Designing a minibinder for a nuclear transport factor 2 family protein

This site on a bacterial nuclear transport factor 2 family protein mixes nonpolar side chains with charged groups and exposed backbone. A binder must cover the greasy surface while giving partners to the polar groups it shields from water.

Target sequence: MSDVASQLFEREAIRELIARVGRLLDTKDFAAVIASFAEPGSYVLRAYSPEIGKEMIWMSVKRAELLRLLKESAEHVHDLADRTHQITVDQISLEKGEALARSTFSVFRTDMKGQSDLFAVGHYEDRLVKNGDTWLIDSRTVRLHTRMFTVPTPLPL

Starting binder, 82 residues: MKLRENSVLAHVPDWALAIELERGDKVVEVWWNKEDEDLANVVYYEGDKAIKMQITTRRRARRIARRLEREGYEVEVTPFER

This is the structural model for those sequences.
């Protein structure tokens, strides 16, 4: 397999992983979301404050705590609306068993009456590692553009 | 406090409840981030249902709290360990 073909295969695998995690979040398959992360795995949620000109860390957790938060947030808030992630992988930098990926996302919320609204916008910065034949997220930073939520839920995006 | 059990941030350890404002069935919680001294989260309730959440600065959150107090909200401040 040529180096070009091998790189294309790995890039496609990474794109599929990133898209799959969005779908798994949407279907609330939290065990599968966590299975997409390497151990110990990190997840950081940041929001930029124009007022003070700096990024603020909203949440910073490891893989095990992320699973707990996903489950408790879903139970605690009890939002019956559907969410749909739309994700575009903007850039992948691939090097020997590791990768960096930047993706832009929009999350739509569809309520029980069928009305769909924009819920959140931001981007992911992912560090990925390959374990055997499988790519896993070693570190995800979520950079939120949205800072106001009309249905409060601390569910990881 | 009754809303402690229904608070949307109660299970997220990064946040500490700092100010609670009440007027009738409306409640507003102001939370400080334990690690970022500039960061606040403001959560709005009607009855026991959370209807809005805003990630913002502590300065803006204090402005919101003062405005709500002027509008007749009762204010309870909880000591916050930094």
């Amino acid at each position: 397999m040529s180096d070009v073909a091998s790189q294309l295969f790995e890039r496609e695998a990474i794109r599929e992983l990133i898209a799959r995690v969005g779908r798994l979040l949407d279907t609330k398959d939290f065990a599968a979301v966590i299975a997409s992360f390497a151990e110990p795995g990190s997840y950081v949620l940041r929001a930029y404050s124009p007022e003070i000109g700096k990024e603020m860390i909203w949440m910073s957790v490891k893989r095990a705590e992320l699973l707990r938060l996903l489950k408790e947030s879903a139970e605690h808030v009890h939002d019956l609306a559907d969410r749909t992630h739309q994700i575009t992988v903007d850039q992948i930098s691939l090097e020997k068993g590791e990768a960096l990926a930047r993706s832009t996302f929009s999350v739509f919320r569809t309520d029980m009456k069928g009305q769909s609204d924009l819920f959140a916008v931001g981007h992911y910065e992912d560090r990925l590692v390959k374990n055997g034949d499988t790519w896993l997220i070693d570190s995800r930073t979520v950079r939120l553009h949205t800072r106001m939520f009309t249905v409060p839920t601390p569910l990881p995006l | 406090m009754k809303l402690r059990e229904n608070s949307v941030l109660a299970h997220v350890p990064d946040w500490a409840l700092a100010i609670e404002l009440e007027r009738g069935d409306k409640v507003v919680e102001v939370w400080w981030n334990k690690e970022d001294e500039d960061l606040a989260n403001v959560v709005y309730y009607e009855g026991d249902k959370a209807i809005k959440m805003q990630i913002t600065t502590r300065r803006r959150a204090r402005r919101i709290a003062r405005r709500l107090e002027r509008e007749g909200y009762e204010v309870e401040v909880t000591p916050f360990e930094r």

All structures and outcomes here are computed predictions, untested by experiment. Each step alters the working design, the best so far, and is compared with it. Residues belong to the binder unless marked as the target's.

1. Q: Is predicted binding preserved, improved or reduced with glutamine in place of Asp38 and valine in place of Met53? A: Reduced. Asp38 forms a salt bridge with target Lys54, while Met53 pairs backbones with target Phe149 and rests against target Pro152. The variant has no reliable placement, and either lost charge or a shorter side chain could be responsible.

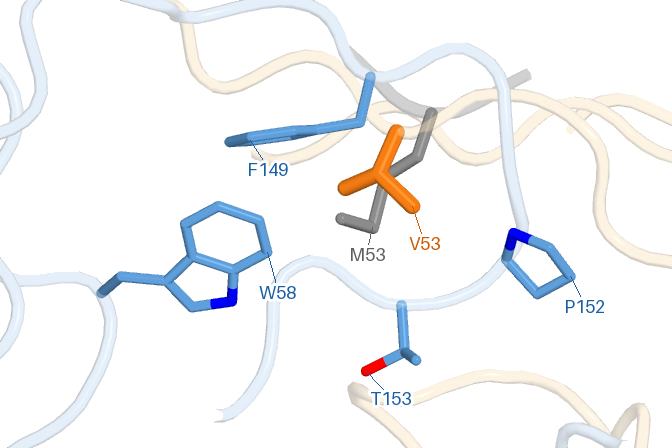
Valine (orange) in place of Met53 (gray), with target Trp58, Phe149 and Pro152 (blue). Each close-up shows one of several predicted models, with close polar atoms joined by dashes; only those that persist from model to model count as bonds in the text.

2. Q: Do alanine in place of Asp14, proline in place of Asp36, valine in place of Ile55 and glutamine in place of Arg59 reduce predicted binding? A: Yes, greatly. No dependable complex emerges. The substitutions remove charges paired with target Lys54 and Glu51 and trim Ile55, which lies against target Trp58 and Phe149. Their effects cannot be separated.

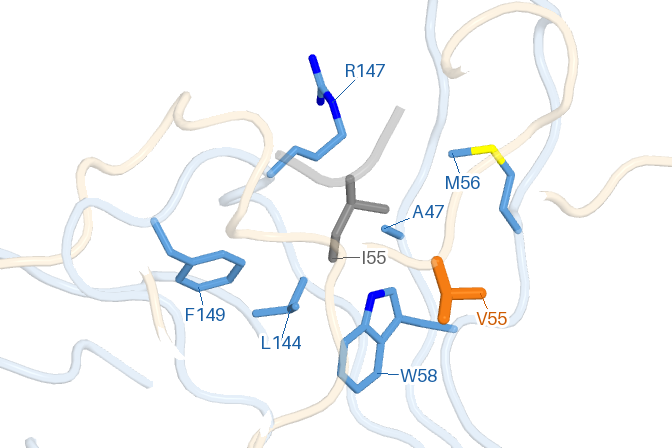
Valine in place of Ile55, overlaid on the earlier pose, with target Trp58, Arg147 and Phe149.

3. Q: With methionine in place of Asn33 and isoleucine in place of Val43, does the binder retain less predicted affinity? A: Yes, it retains less. Asn33 grazes target Ile57 and Trp58, and Val43 meets target Pro152. Larger side chains might crowd either strand position, but the variant's placement is too uncertain to tell.

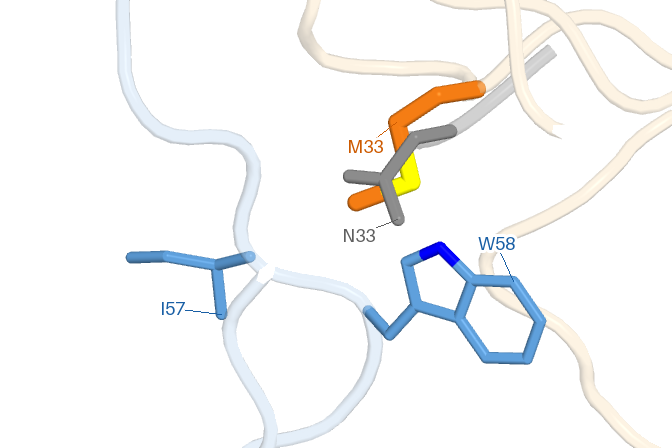
Methionine in place of Asn33, with target Ile57 and Trp58.

4. Q: Is alanine in place of Asn41 predicted to outperform the working design? A: No, it is on par, and Asn41 stays. This strand residue only brushes target Trp58, so alanine's lack of a lasting contact plausibly costs little.

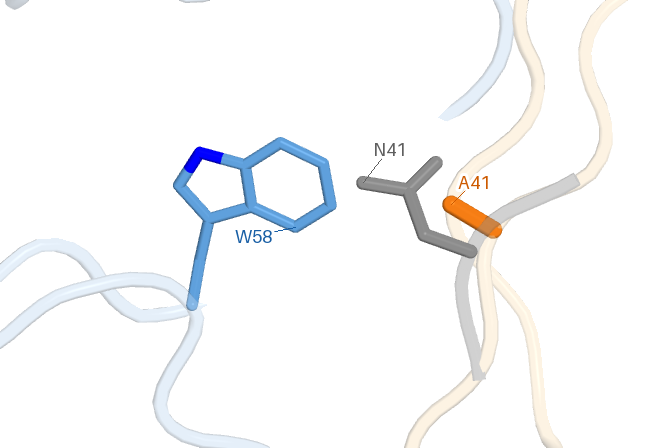
Alanine in place of Asn41, with target Trp58.

5. Q: Is modelled binding preserved, improved or reduced with methionine in place of Leu39? A: Improved, and the substitution is kept. From the third strand, methionine retains leucine's contacts with target Met56 and Trp58 and also reaches target Ile57. Its longer, flexible chain probably follows this nonpolar surface more closely.

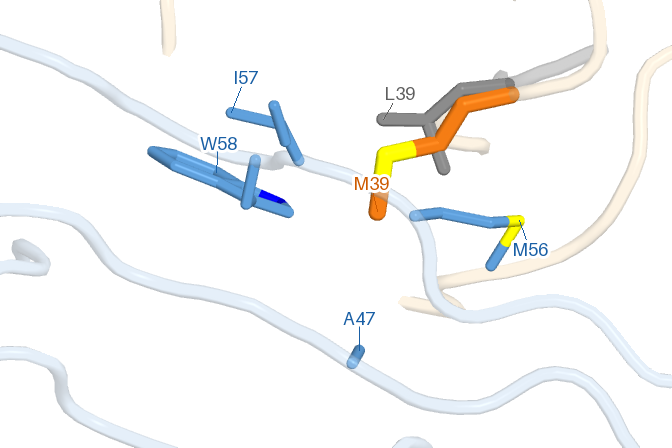
Methionine in place of Leu39, with target Met56, Ile57 and Trp58.

6. Q: Does arginine in place of Lys52 reduce predicted binding? A: No, binding holds, though the working design keeps lysine. Both lean on target Met148 from the fourth strand, presumably because both offer a long hydrocarbon stem.

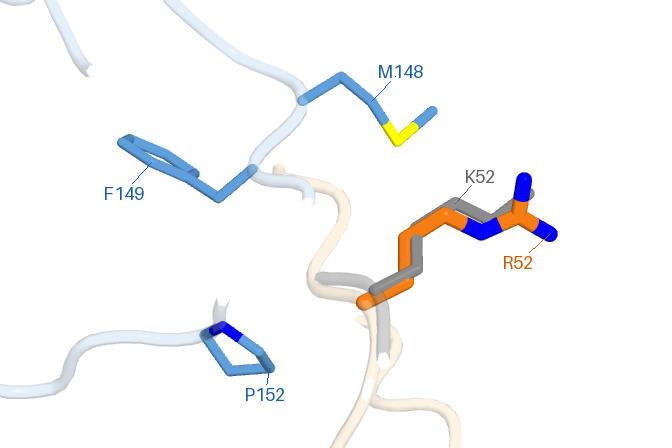
Arginine in place of Lys52, with target Met148 and Phe149.

7. Q: With valine in place of Glu5, leucine in place of Pro13, methionine in place of Asp38 and asparagine in place of Gln54, is expected affinity lower? A: Yes, much lower. The binder finds no convincing position. As in step 1, the charge facing target Lys54 disappears, which casts suspicion on replacing Asp38 without isolating it.

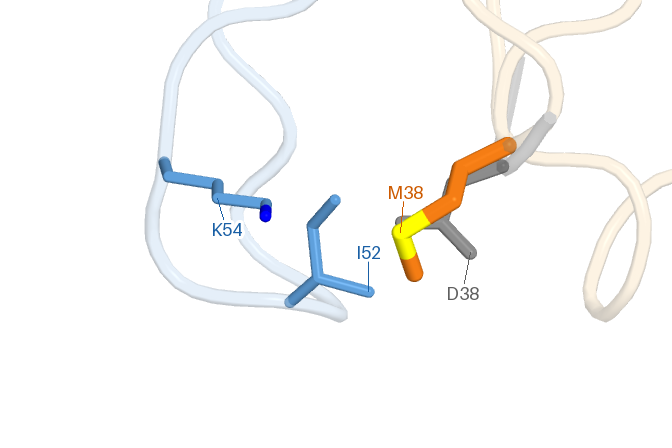
Methionine in place of Asp38, with target Ile52 and Lys54.

8. Q: Is a variant with leucine in place of each of Glu5, Trp15 and Ile51, and tyrosine in place of Met53, predicted to bind better? A: No, it underperforms badly. Its placement is unreliable. Trp15 contacts target Trp58 and hydrogen-bonds to its backbone, a bond leucine's side chain cannot make. Tyrosine might also crowd target Phe149 and Pro152.

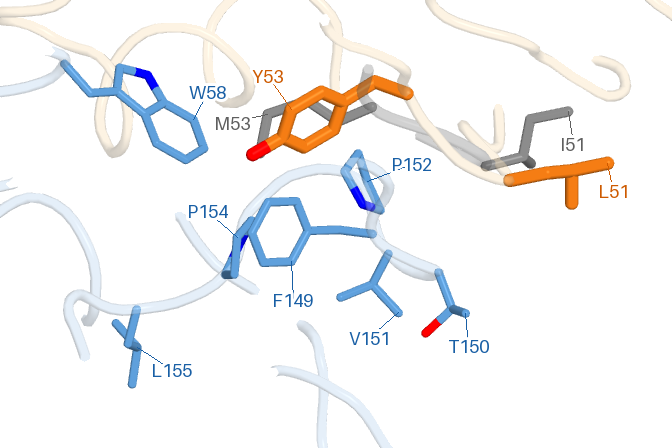
Tyrosine in place of Met53 and leucine in place of Ile51, with target Phe149 and Pro152.

9. Q: Is predicted binding preserved, improved or reduced with isoleucine in place of Leu3 and asparagine in place of Gln54? A: Improved, and both carry forward. Loop position 3 has no persistent target contact before or after, and position 54 still meets target Met148. The contacts do not explain the gain.

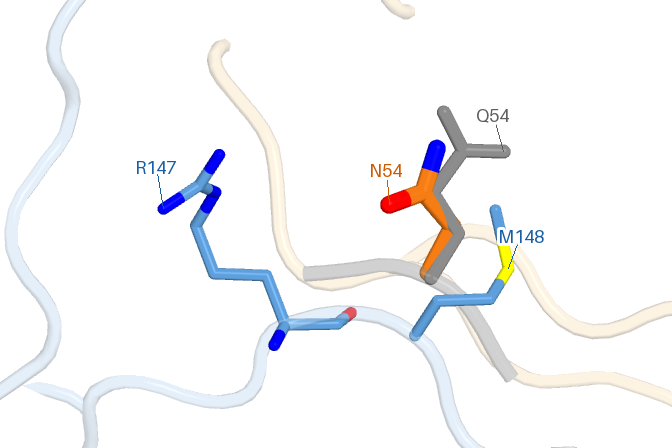
Asparagine in place of Gln54, with target Arg147 and Met148.

10. Q: Does histidine in place of Thr57 reduce modelled binding? A: Yes, sharply. Threonine, on the fourth strand, hydrogen-bonds to target Glu51 and touches target Ile52. Histidine touches both but loses the bond, suggesting that a small hydroxyl suits this carboxylate's position better than a ring does.

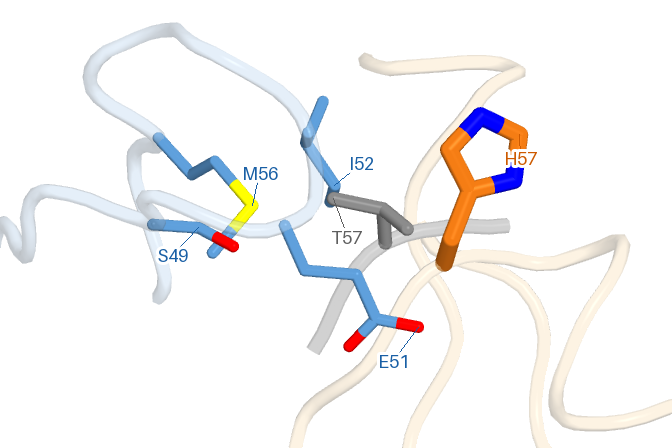
Histidine in place of Thr57, with target Glu51 and Ile52.

11. Q: With glutamine in place of Glu5 and tyrosine in place of Met39, does the binder retain less predicted affinity? A: Yes, less. Tyrosine gains hydrogen bonds to the backbone of target Ser49 and Lys54 but leaves target Ile57 and Trp58. Val8 and Val12 also lose target Pro154, while position 5 still only grazes target His76. The new bonds apparently fail to repay the lost packing.

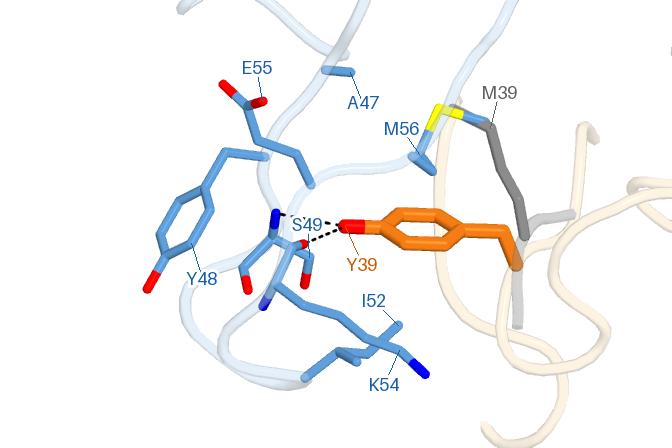
Tyrosine in place of Met39, with target Ser49, Lys54 and Met56.

12. Q: Are glutamine in place of Glu5, aspartate in place of Val8, asparagine in place of Met39 and phenylalanine in place of Arg59 together predicted to outperform the working design? A: No, they fall far short. No trustworthy arrangement results. Val8 covers target Pro152 through Pro154, and Met39 covers target Met56 through Trp58. Polar replacements probably suit these largely nonpolar patches poorly.

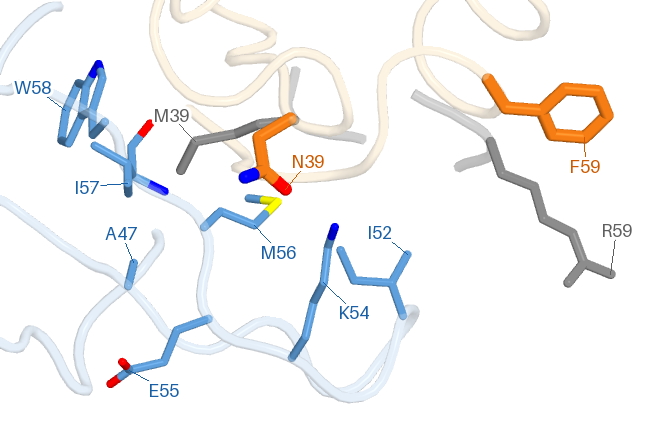
Asparagine in place of Met39 and phenylalanine in place of Arg59, with target Ile52, Met56 and Trp58.

13. Q: Is predicted binding preserved, improved or reduced with isoleucine in place of Glu5 and asparagine in place of Asp14? A: Reduced. Both loop positions remain peripheral. Val8 and Val12 lose some packing, while His11 gains contacts with target Ser73 and Pro154, leaving no clear cause.

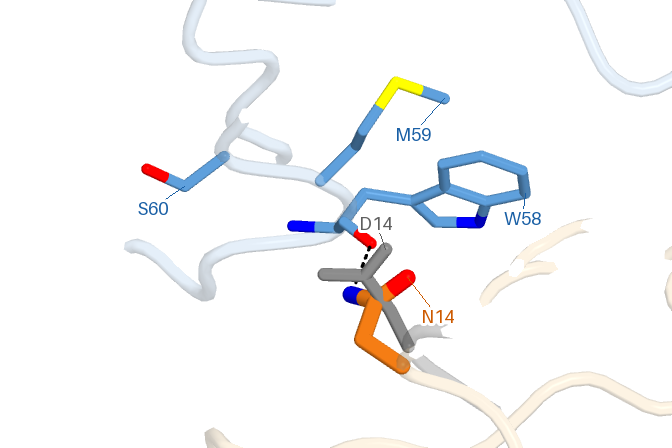
Asparagine in place of Asp14, with target Trp58, Met59 and Ser60.

14. Q: Do phenylalanine in place of Leu9, aspartate in place of both Glu35 and Glu46, and arginine in place of Lys52 reduce predicted binding? A: No, they increase it, and all are kept. Leu9 contacts target Trp58, whereas Phe9 spans target Trp58 and Pro154. Neither aspartate steadily contacts the target, and arginine alone is neutral in step 6. The broader ring is thus a plausible contributor, though it is not tested alone.

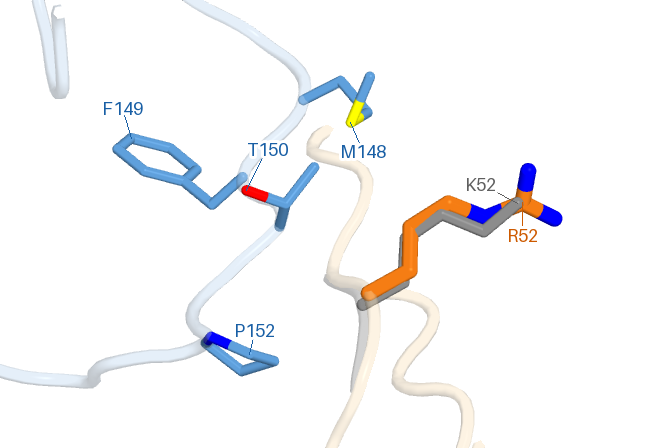
Arginine in place of Lys52, with target Met148, Phe149 and Thr150.

15. Q: With threonine in place of Ser7, does the binder retain less expected affinity? A: Yes, far less. The backbone of Ser7 hydrogen-bonds to target His76, while threonine keeps no lasting contact. Because the lost bond comes from the backbone, the added methyl may act by changing the loop's shape.

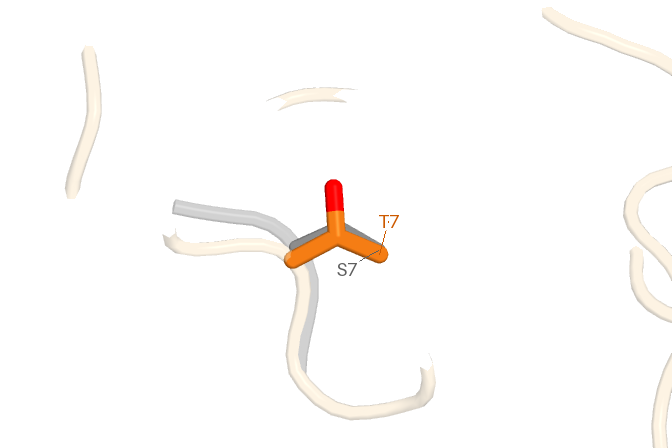
Threonine in place of Ser7, with no target residue near enough to draw.

16. Q: Is a variant with tryptophan in place of Phe9, valine in place of both Ala10 and Ile51, and isoleucine in place of Arg63 predicted to bind better? A: No, much worse. Its position on the target is uncertain. Isoleucine cannot keep the salt bridge from helix residue Arg63 to target Glu51, and extra bulk may disturb the loop, but no single cause is established.

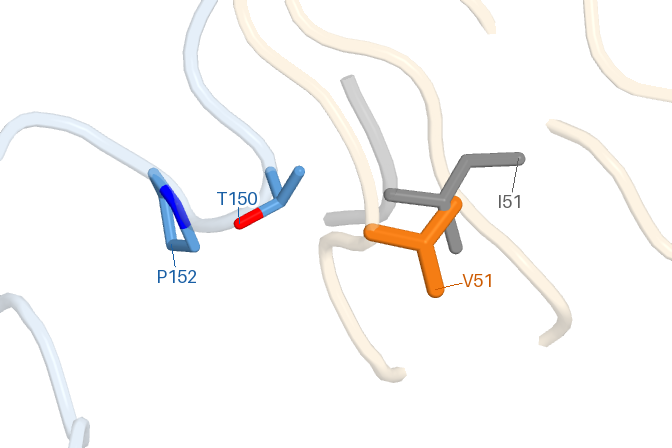
Valine in place of Ile51, with target Thr150 and Pro152.

17. Q: Is modelled binding preserved, improved or reduced with leucine in place of Val43 and glutamate in place of Arg52? A: Greatly reduced. Glutamate still meets target Met148, but leucine loses target Pro152. Ser7 also releases target His76, and Val8 loses target Pro152 and Thr153. Either the altered shape or the reversed charge could unsettle this region.

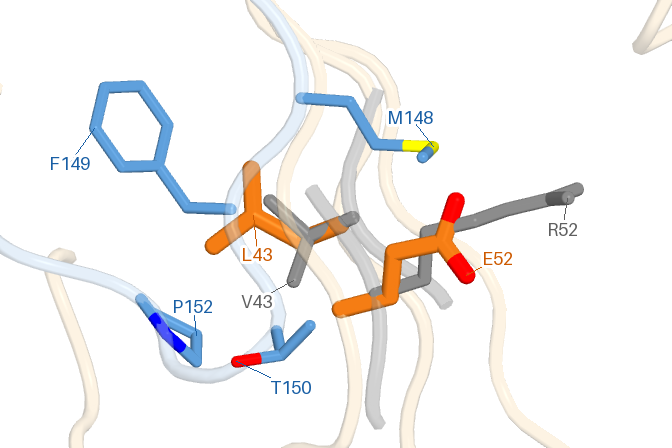
Glutamate in place of Arg52 and leucine in place of Val43, with target Met148 and Pro152.

The best design comes from step 14 and carries Ile3, Phe9, Asp35, Met39, Asp46, Arg52 and Asn54. It is predicted to bind far better than the start, with a confidently modelled interface.

Final sequence: MKIRENSVFAHVPDWALAIELERGDKVVEVWWNKDDEDMANVVYYDGDKAIRMNITTRRRARRIARRLEREGYEVEVTPFER

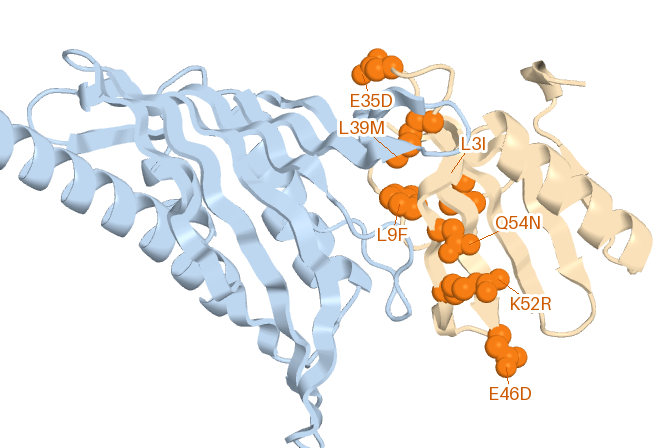
The final complex, with the target pale blue, the binder pale orange and side chains that differ from the start as orange spheres.

The predictions favor nonpolar cover for target Trp58, Phe149, Pro152 and Pro154. That means flexible methionine at 39, aromatic rings at 9 and 15, and compact valines at 8, 12 and 43. Met53 and Ile55 add packing while pairing their backbones with target Phe149 and Arg147.

Around this core, they favor serine at 7 beside target His76, a small hydroxyl-bearing residue at 57 and a positive helix residue for target Glu51, and an acid at 38 for target Lys54. They argue most directly against threonine at 7 and histidine at 57. With less certainty, since the evidence comes from combined substitutions, they also discourage removing salt bridges, enlarging Val43 and placing polar groups at 8 or 39.